Substitutions in an antibody Fv modelled against an OmpH family protein

The target was an OmpH family outer membrane protein from Negativicutes, possibly a single domain of it. The site was mostly helical, with a few loop residues, and mixed nonpolar surface with polar and charged side chains. None of the antibodies described here was made or assayed, and all structures and binding effects are predictions.

Target sequence: MKKLIATLMTAATLTFGVSATTFAAPQATTATTATVAYINTQVILSSYPGIENIAKEISDKQIALQNSFNEQAKTLDEQARQDLQVKLNKELAEFENSKMEPVQKAIGKAIEKVAKANKVDSIVNSNMMVFGGKDLTDEVVKSLK

Starting Fv: VH: EVQLVESGGGLVQPKGSLKLSCAASGFTFSNSWMNWVRQAPGKGLEWVARILTKKLDYVTYYADSVKDRFTISRDDSQSMLYLQMNNLKTEDTAMYYCVREPFDYWGQGTSVTVSS VL: DIQMTQSPASLSASVGETVTITCRASGNVLKLLAWFQQKQGKSPQLLVYNADGLADGVPSRFSGSGSGTQYSLKINSLQPEDFGSYYCQHNLFVPFTFGGGTKLEIK

Co-folded model of the target and the binder:
Amino acid sequence: MKKLIATLMTAATLTFGVSATTFAAPQATTATTATVAYINTQVILSSYPGIENIAKEISDKQIALQNSFNEQAKTLDEQARQDLQVKLNKELAEFENSKMEPVQKAIGKAIEKVAKANKVDSIVNSNMMVFGGKDLTDEVVKSLK
Amino acid sequence: EVQLVESGGGLVQPKGSLKLSCAASGFTFSNSWMNWVRQAPGKGLEWVARILTKKLDYVTYYADSVKDRFTISRDDSQSMLYLQMNNLKTEDTAMYYCVREPFDYWGQGTSVTVSS
Amino acid sequence: DIQMTQSPASLSASVGETVTITCRASGNVLKLLAWFQQKQGKSPQLLVYNADGLADGVPSRFSGSGSGTQYSLKINSLQPEDFGSYYCQHNLFVPFTFGGGTKLEIK
């Protein structure tokens, strides 16, 4: 059985460099240390409003394309089947991207908003933090509501 | 160093009640999303309930099989997670695990047996 | 709800062999899929997160792969300590359902 392979860009390495705050050091009396926070991008994606419906739409599209392949392929030789499979795989990938692009954009905006509100220089995914940092996952989830 | 220690399991009759506890240490409990997962004897794993943090208004989620019978709660000042189980059924018989999201640390479990 | 179908239900293999366990979701789980190992009488332990991320302390002979609705756990060069049960779980949205499990027995 040939199946359509749909690959979603994972949120596993959603790392946003926020603009570094430029600090004046007029008397060299204050040094600003870079602050690093972390987020669990997997939890944020799973908490995105409507993610269940988005996943269903992608699944329904994949089923529809598989059915279309099965009908069209009945009269095709092997080369034409391969060409059709490539075409439909591309269509599925484009559909998935169109559904996920607004999600990724909204999450990126929420991360930027939360980073600014917390005056954080950098945010990394939680799996990259060995020690320290502030967990901003809840703030990002709240910002997405 | 992360530890989750469940307690409060035991033998209970159908329609009875039981409250499970989980003592957390080695991490900032108040920042963590917490879950209960259960495993019936000789069976697979079933997610039961989830509770979010204070910043997210302690929102709770339940599996359909336990909704309206079980209540997950937490006490952040004592680093405790709870599961109040009411109107127990024989199919609730299982080992109950306290789990930190994203499911990276599990307690050793506490056993609940519902039998007449 | 998304159902997770895991295969095989049981598997026997010799030390040094490579084995693969598969997991199918009834809908797209967007690579938010985890693998757990449970040894007899013990709690589950996380092996893989996000389909292909290896949890801390897990030997590199374990690897996860997949996307959409199909996922796999591969164990290269099987060791005696690898026997036990393996479960997949999606964590895209509640309920966080688990596969039925695979019991791995070492010959």
């Amino acid at each position: 059985m040939k199946k359509l392979i749909a690959t979603l860009m994972t949120a596993a390495t959603l790392t946003f460099g926020v603009s570094a705050t430029t600090f004046a050091a007029p008397q060299a009396t204050t040094a600003t240390t870079a602050t690093v926070a972390y987020i669990n991008t997997q939890v944020i994606l799973s908490s995105y409003p409507g993610i269940e419906n988005i996943a269903k739409e992608i699944s329904d599209k994949q089923i529809a394309l598989q059915n279309s392949f099965n009908e069209q392929a009945k009269t095709l030789d092997e080369q034409a089947r391969q060409d059709l499979q490539v075409k439909l795989n591309k269509e599925l990938a484009e559909f998935e991207n169109s559904k996920m692009e607004p999600v990724q954009k909204a999450i990126g905006k929420a991360i930027e908003k939360v980073a600014k509100a917390n005056k954080v220089d950098s945010i990394v995914n939680s799996n990259m933090m060995v020690f320290g940092g502030k967990d901003l996952t809840d703030e990002v989830v709240k910002s997405l509501k | 160093e992360v530890q989750l220690v469940e307690s409060g399991g035991g033998l209970v009759q159908p329609k009875g009640s039981l409250k499970l506890s989980c003592a957390a240490s080695g991490f900032t409990f108040s920042n963590s999303w917490m879950n209960w997962v259960r495993q019936a004897p000789g069976k697979g794993l079933e997610w039961v309930a989830r509770i979010l943090t204070k910043k997210l208004d302690y929102v709770t989620y339940y599996a359909d099989s336990v909704k309206d019978r079980f209540t997950i709660s937490r006490d952040d000042s004592q680093s405790m997670l709870y599961l109040q189980m009411n109107n127990l059924k024989t199919e609730d018989t299982a080992m109950y695990y306290c789990v930190r999201e994203p499911f990276d640390y599990w307690g050793q479990g506490t056993s609940v047996t519902v039998s007449s | 709800d998304i159902q997770m179908t895991q295969s095989p239900a049981s598997l026997s293999a010799s030390v040094g062999e490579t084995v693969t366990i598969t997991c199918r979701a009834s809908g797209n789980v967007l690579k938010l899929l985890a693998w757990f190992q449970q040894k007899q009488g013990k709690s589950p332990q996380l092996l893989v997160y996000n389909a292909d991320g290896l949890a801390d302390g897990v030997p590199s002979r374990f690897s996860g792969s997949g996307s959409g609705t199909q996922y796999s756990l591969k164990i290269n060069s099987l060791q005696p300590e690898d026997f036990g049960s393996y479960y997949c779980q999606h964590n895209l949205f509640v309920p966080f359902t688990f596969g039925g499990g695979t019991k791995l027995e070492i010959k």

Antibody residues are marked HC (heavy chain) or LC (light chain) and numbered sequentially along each chain, not by an antibody scheme. Unmarked residues belong to the target. In the starting model, HC CDR-H1 and CDR-H2 met Val43 and the stretch from Asp138 to Lys142, while the LC loops lay along the helical surface from Gln42 to Ser59. Each mutant was made from and compared with the baseline, the best design up to that point, which changed only where stated.

Substitution of LC leucine 30 to tryptophan was predicted to impair binding severely. In CDR-L1, the leucine had rested against the target's Ile51. The mutant could not be placed reliably on the target, so its contacts are unknown. The indole ring may have been too large for a space suited to leucine.

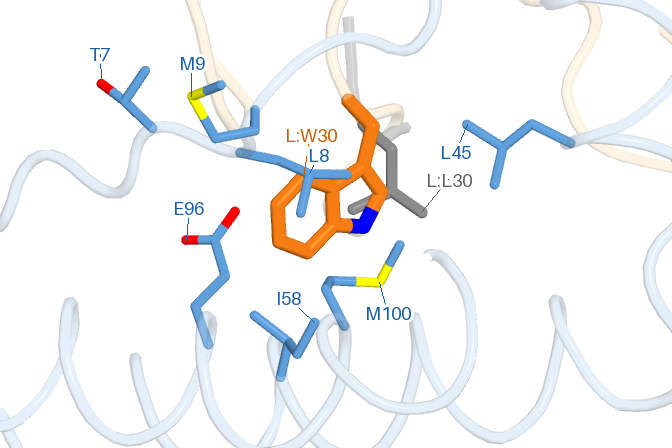
LC leucine 30 to tryptophan, overlaid on the baseline pose near Leu45, Ile58 and Met100, with the old side chain gray, the new one orange and target residues blue. Here and below, any dashes link polar atoms that lie close in one sampled model; a bond that most other predictions lack is treated as absent in the text.

Changing HC threonine 53 to lysine was expected to reduce affinity greatly. This CDR-H2 threonine had lain against Asp138 and hydrogen-bonded to it, whereas the mutant had no dependable binding geometry. Although lysine complements aspartate in charge, its long chain probably could not replace a short hydroxyl-bearing one at such close range.

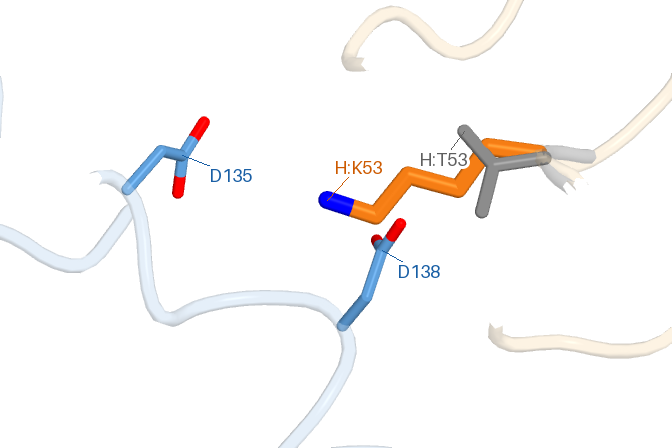
HC threonine 53 to lysine, overlaid on the baseline pose beside target Asp135 and Asp138.

With LC leucine 30 to threonine and LC leucine 32 to glutamine together, the modelled interaction got much weaker. The first leucine had contacted Ile51, and the second Gln42, Leu45 and Ser46. No trustworthy complex emerged. Making both positions polar plausibly removed useful hydrophobic surface from CDR-L1, but their effects could not be separated.

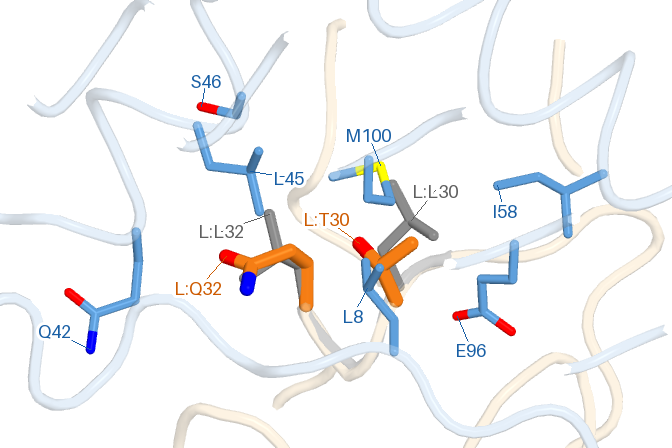
LC leucine 30 to threonine and leucine 32 to glutamine, overlaid on the baseline pose near target Gln42, Leu45, Ser46 and Met100.

Substitution of HC asparagine 31 to arginine was predicted to strengthen binding. The CDR-H1 asparagine had only grazed Asp135 and Asp138. Arginine hydrogen-bonded to the backbone of Asp135 and formed a salt bridge with Glu139, suggesting that its reach and positive charge suited this acidic patch. The mutant became the baseline.

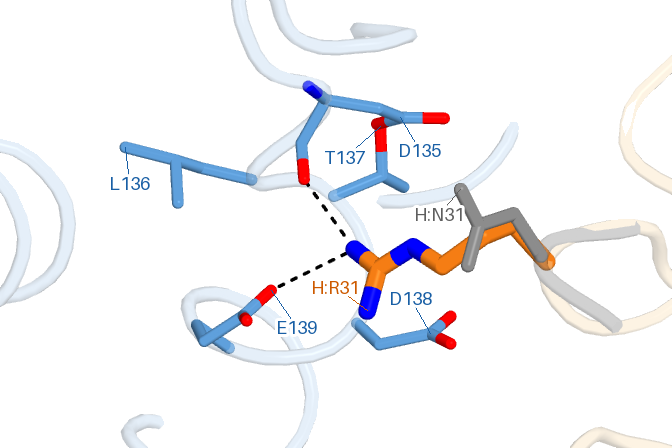
HC asparagine 31 to arginine, with target residues Asp135 through Glu139.

Combining HC proline 102 to isoleucine with LC phenylalanine 96 to tyrosine was predicted to weaken binding sharply. The CDR-H3 proline had made only marginal contact with Asn40 and Gln42, and the CDR-L3 phenylalanine had no consistent target partner. The mutant's placement was uncertain, and these sparse earlier contacts did not explain the loss.

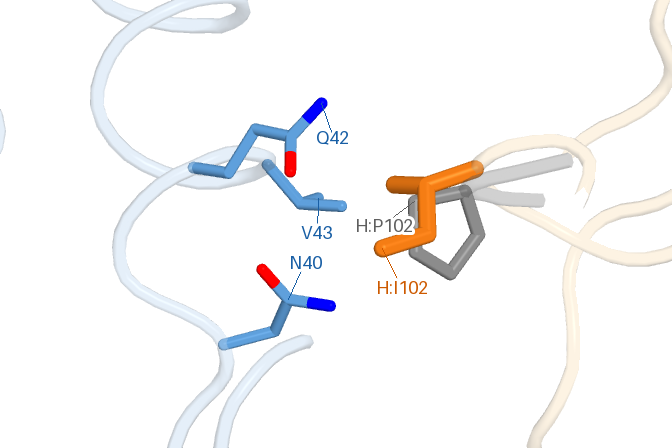
HC proline 102 to isoleucine, overlaid on the baseline pose beside target Asn40, Gln42 and Val43.

A large drop in affinity was expected for HC leucine 56 to isoleucine paired with LC phenylalanine 93 to arginine. In CDR-H2, leucine had touched Asp138, Val141 and Lys142, and isoleucine lost the Lys142 contact. In CDR-L3, arginine kept the phenylalanine's contact with Glu52, adding a salt bridge to it and hydrogen bonds to the backbone of Ser46 and Tyr48. LC Leu30 also gained Ala55, and LC Leu92 gained Ile51. The added contacts thus did not ensure a better design, although neither substitution could be blamed individually.

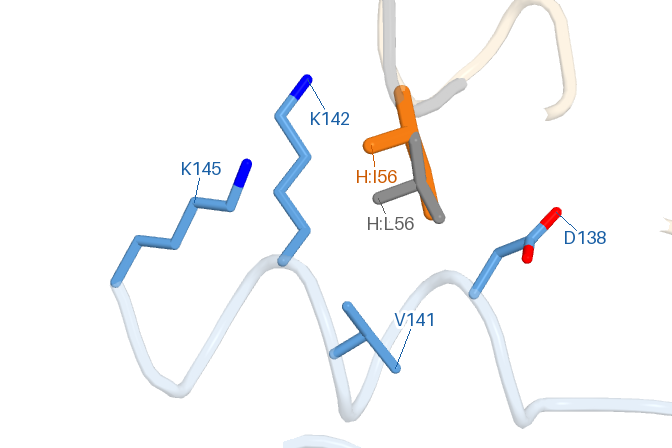
HC leucine 56 to isoleucine, with target Asp138, Val141, Lys142 and Lys145.

On its own, HC leucine 56 to arginine was predicted to impair binding strongly. Arginine retained Val141 but lost Asp138 and Lys142. Elsewhere, HC Arg31 came close to the like-charged Lys134, while HC Pro102 settled against Asn40 and LC Leu30 against Ala55. Leucine's compact, uncharged shape apparently fitted this surface better than a long cation beside Lys142.

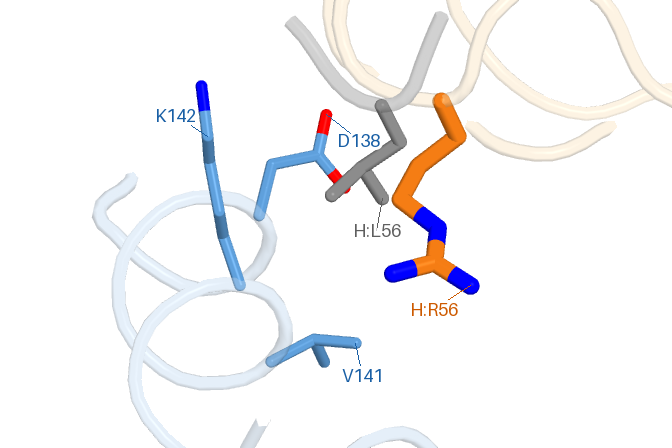
HC leucine 56 to arginine, with target Asp138, Val141 and Lys142.

Substitution of LC leucine 32 to phenylalanine left predicted binding essentially unchanged. The ring met Gln42, Leu45 and Ser46, just as leucine had. LC Leu92 gained contact with Ser46, but LC Leu30 lost one with Met100, and hydrogen bonds from LC Tyr49 to Asn127 and from LC Asn91 to Gln42 disappeared. The extra bulk seemed to be accommodated without net benefit, and leucine was kept.

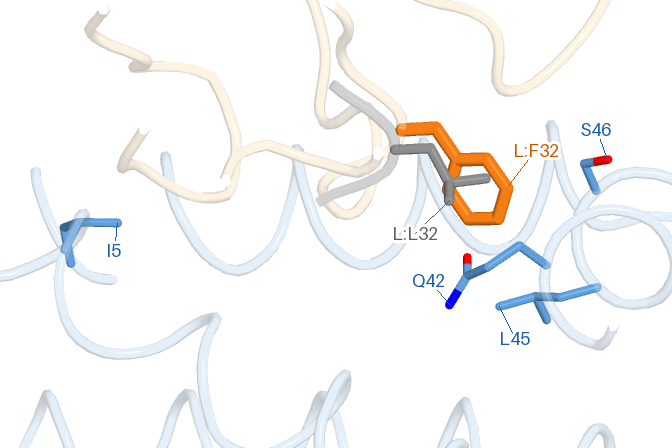
LC leucine 32 to phenylalanine, with target Ile5, Gln42, Leu45 and Ser46.

For LC leucine 32 to valine, the modelled interaction also stayed about the same. The shorter side chain reached Gln42 but no longer Leu45 or Ser46, and LC Leu92 picked up Ile51. This position therefore appeared to accept nonpolar residues of quite different sizes. Leucine again remained in the baseline.

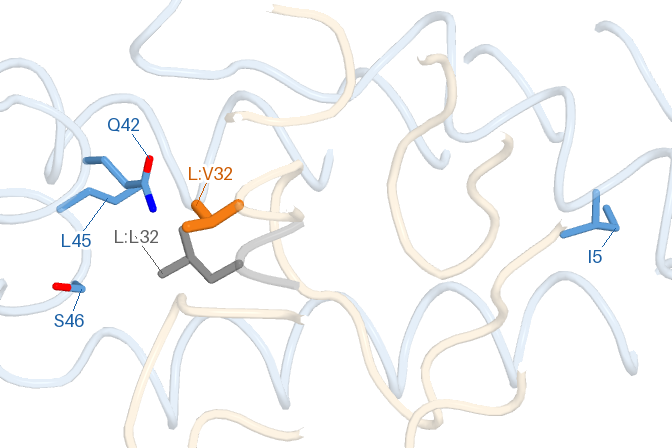
LC leucine 32 to valine, with target Ile5, Gln42, Leu45 and Ser46.

Together, LC tyrosine 49 to leucine and LC phenylalanine 93 to leucine were expected to reduce affinity. The framework tyrosine had hydrogen-bonded to Asn127, which a leucine side chain cannot do, and its replacement lay against Gln42 instead. LC Leu93 preserved the contact with Glu52. The missing hydrogen bond was a possible cause, but that bond had also vanished in the LC Phe32 mutant without a net penalty.

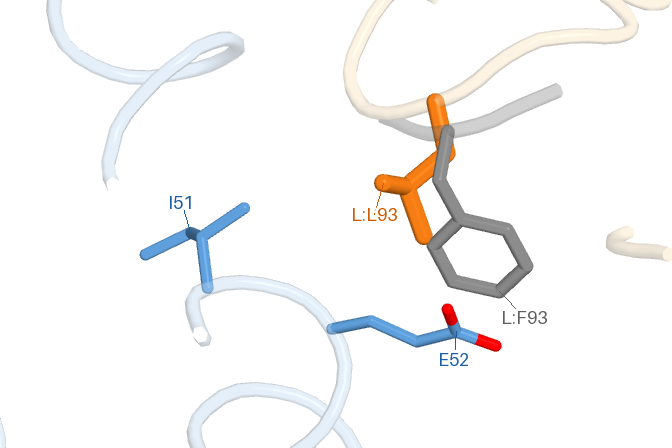
LC phenylalanine 93 to leucine, with target Ile51 and Glu52.

The pair HC proline 102 to threonine and LC glycine 27 to threonine was predicted to improve binding. HC Thr102 sat against Gln42, which proline had merely brushed, and neighbouring HC Glu101 gained a hydrogen bond to Asn40. In CDR-L1, where glycine had scarcely reached Ser59, threonine supplied a side chain that met Ala55 and Lys56. Either small residue may have helped by filling an underused part of the interface. Both were carried into the new baseline, alongside HC Arg31.

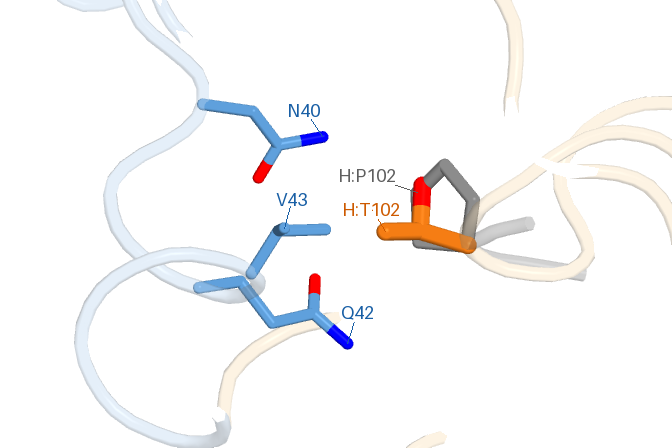
HC proline 102 to threonine, with target Asn40, Gln42 and Val43.

The modelled interaction got weaker with HC tryptophan 33 to tyrosine and HC glutamate 101 to valine. The CDR-H1 tryptophan had spanned Val43 and Val141 while hydrogen-bonding to Asp138. Tyrosine kept only Val43 of these and bonded to Ser47 instead. HC Val101 exchanged the hydrogen bond to Asn40 for contact with Val43. HC Thr102 also lost Gln42, which LC Asn50 now touched. The smaller ring may have bridged the site less well, but the loss of the glutamate could equally have mattered.

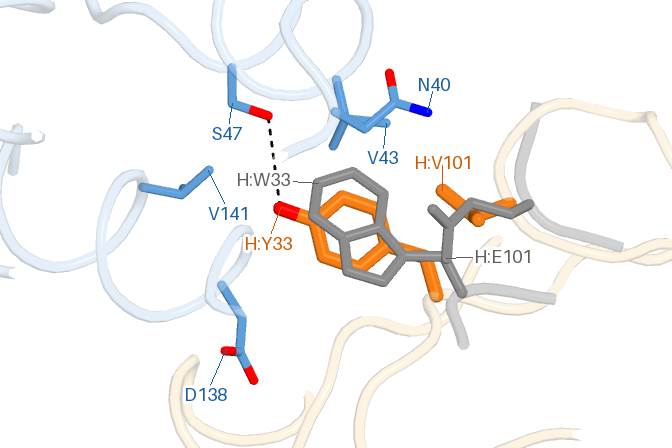
HC tryptophan 33 to tyrosine and glutamate 101 to valine, with target Asn40, Val43, Ser47, Asp138 and Val141.

Substitution of HC arginine 31 to tyrosine was expected to reduce affinity substantially. The hydrogen bond to the Asp135 backbone and the salt bridge with Glu139 gave way to a glancing contact with Asp135, and HC Trp33 lost Val141. Like the original asparagine, tyrosine is neutral, which supported the inference that arginine's charge mattered here.

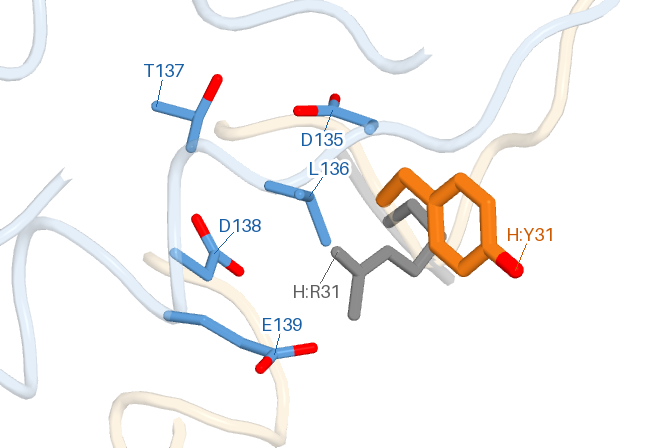
HC arginine 31 to tyrosine, with target residues Asp135 through Glu139.

Binding was predicted to weaken greatly when HC threonine 53 to aspartate accompanied LC lysine 31 to valine. In place of the threonine's hydrogen bond, aspartate put a negative charge next to Asp138, and HC Arg31 lost its salt bridge with Glu139. LC Val31 touched Lys2 and Ile5, whereas the lysine had no stable target contact. Repulsion at Asp138 was the likelier cause, though it was not tested alone.

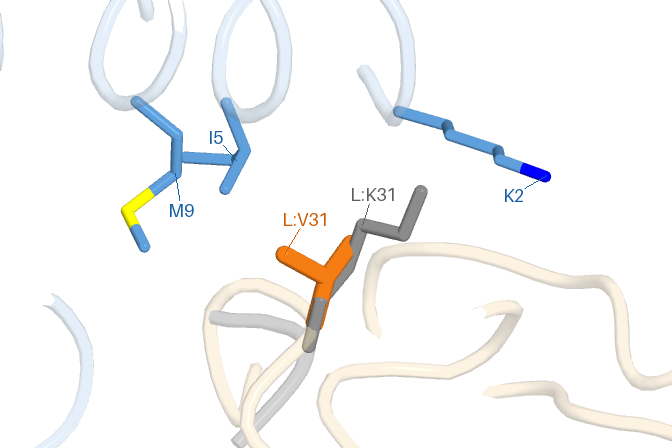
LC lysine 31 to valine, with target Lys2, Ile5 and Met9.

Joint substitution of HC arginine 31 to aspartate and HC threonine 102 to phenylalanine was predicted to impair binding severely. Arginine had engaged Asp135 and Glu139, and threonine Gln42, but no reliable arrangement was found for the mutant. Aspartate would face an acidic patch and phenylalanine might crowd Gln42, so either could have contributed.

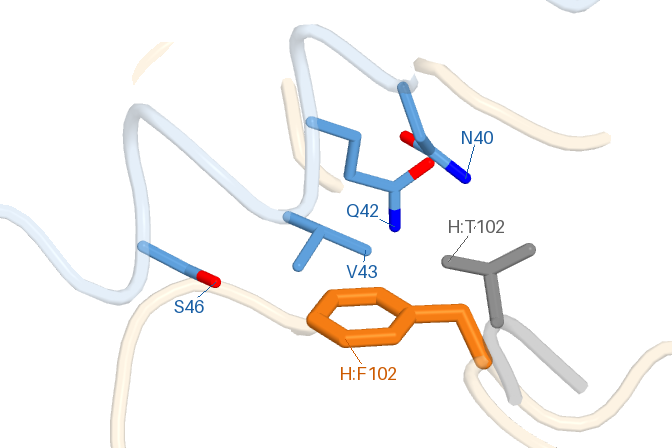
HC threonine 102 to phenylalanine, with target Asn40, Gln42, Val43 and Ser46.

With HC leucine 56 to histidine, the modelled interaction got far weaker. The leucine's fit against Asp138, Val141 and Lys142 was not replaced by any well-defined binding mode. A flat, polar ring presumably matched this surface poorly, in keeping with the preference for leucine suggested by the arginine and isoleucine mutants.

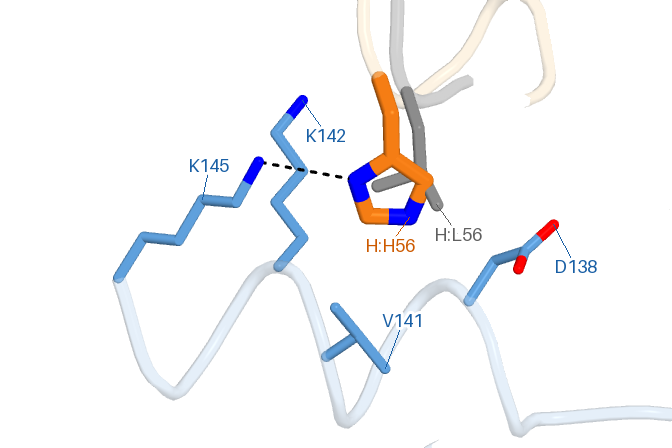
HC leucine 56 to histidine, with target Asp138, Val141, Lys142 and Lys145.

Pairing LC asparagine 28 to aspartate with LC leucine 30 to methionine was expected to reduce affinity sharply. The asparagine had rested on Ile58, with a backbone hydrogen bond linking it to Ser59, and the leucine had met Ile51 and Met100. The mutant's position on the target was unresolved. A charge beside Ile58 or a more flexible chain against Ile51 might have been responsible.

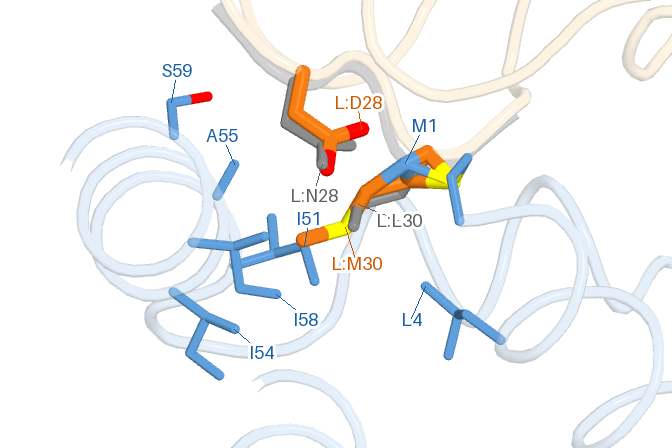
LC leucine 30 to methionine and asparagine 28 to aspartate, with target Ile51, Ile54, Ala55, Ile58 and Ser59.

The best design overall carried HC asparagine 31 to arginine, HC proline 102 to threonine and LC glycine 27 to threonine. It was predicted to bind more strongly than the starting Fv, and its interface was modelled with confidence.

Final Fv: VH: EVQLVESGGGLVQPKGSLKLSCAASGFTFSRSWMNWVRQAPGKGLEWVARILTKKLDYVTYYADSVKDRFTISRDDSQSMLYLQMNNLKTEDTAMYYCVRETFDYWGQGTSVTVSS VL: DIQMTQSPASLSASVGETVTITCRASTNVLKLLAWFQQKQGKSPQLLVYNADGLADGVPSRFSGSGSGTQYSLKINSLQPEDFGSYYCQHNLFVPFTFGGGTKLEIK

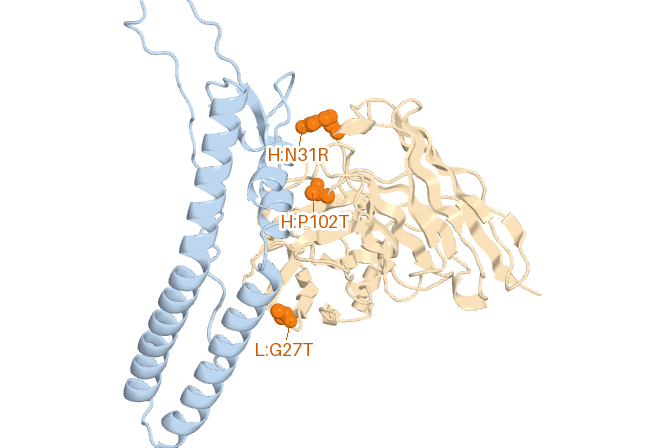
The whole final complex, with the target pale blue, the Fv pale orange and the side chains that differ from the start as orange spheres.

At the target's acidic patch, the predictions favored a long cation, HC Arg31, reaching Asp135 and Glu139, and a short hydrogen-bonding residue, HC Thr53, against Asp138. They also favored leucine at HC 56 over Val141 and Lys142. HC Trp33, bridging Val43, Val141 and Asp138, appeared worth keeping, while HC Lys55 paired with Glu139 but was never varied. Near Asn40 and Gln42, the preferred design used the polar HC Glu101 and Thr102, and near Ala55 and Lys56 the small LC Thr27, although none was tested singly. Along the helical surface, the predictions favored LC Leu30 against Ile51 and Met100 and accepted leucine, valine or phenylalanine at LC 32. LC Asn28, Tyr49, Asn91 and Phe93 supplied further contacts of unresolved individual value.

The predictions argued against tryptophan at LC 30, tyrosine at HC 31, lysine at HC 53, and arginine or histidine at HC 56. On evidence from paired substitutions only, they also disfavored acidic residues facing the acidic patch, large hydrophobic residues at HC 102 and polar replacement of the CDR-L1 leucines. Positive charge was predicted to help only where the side chain also suited the available space.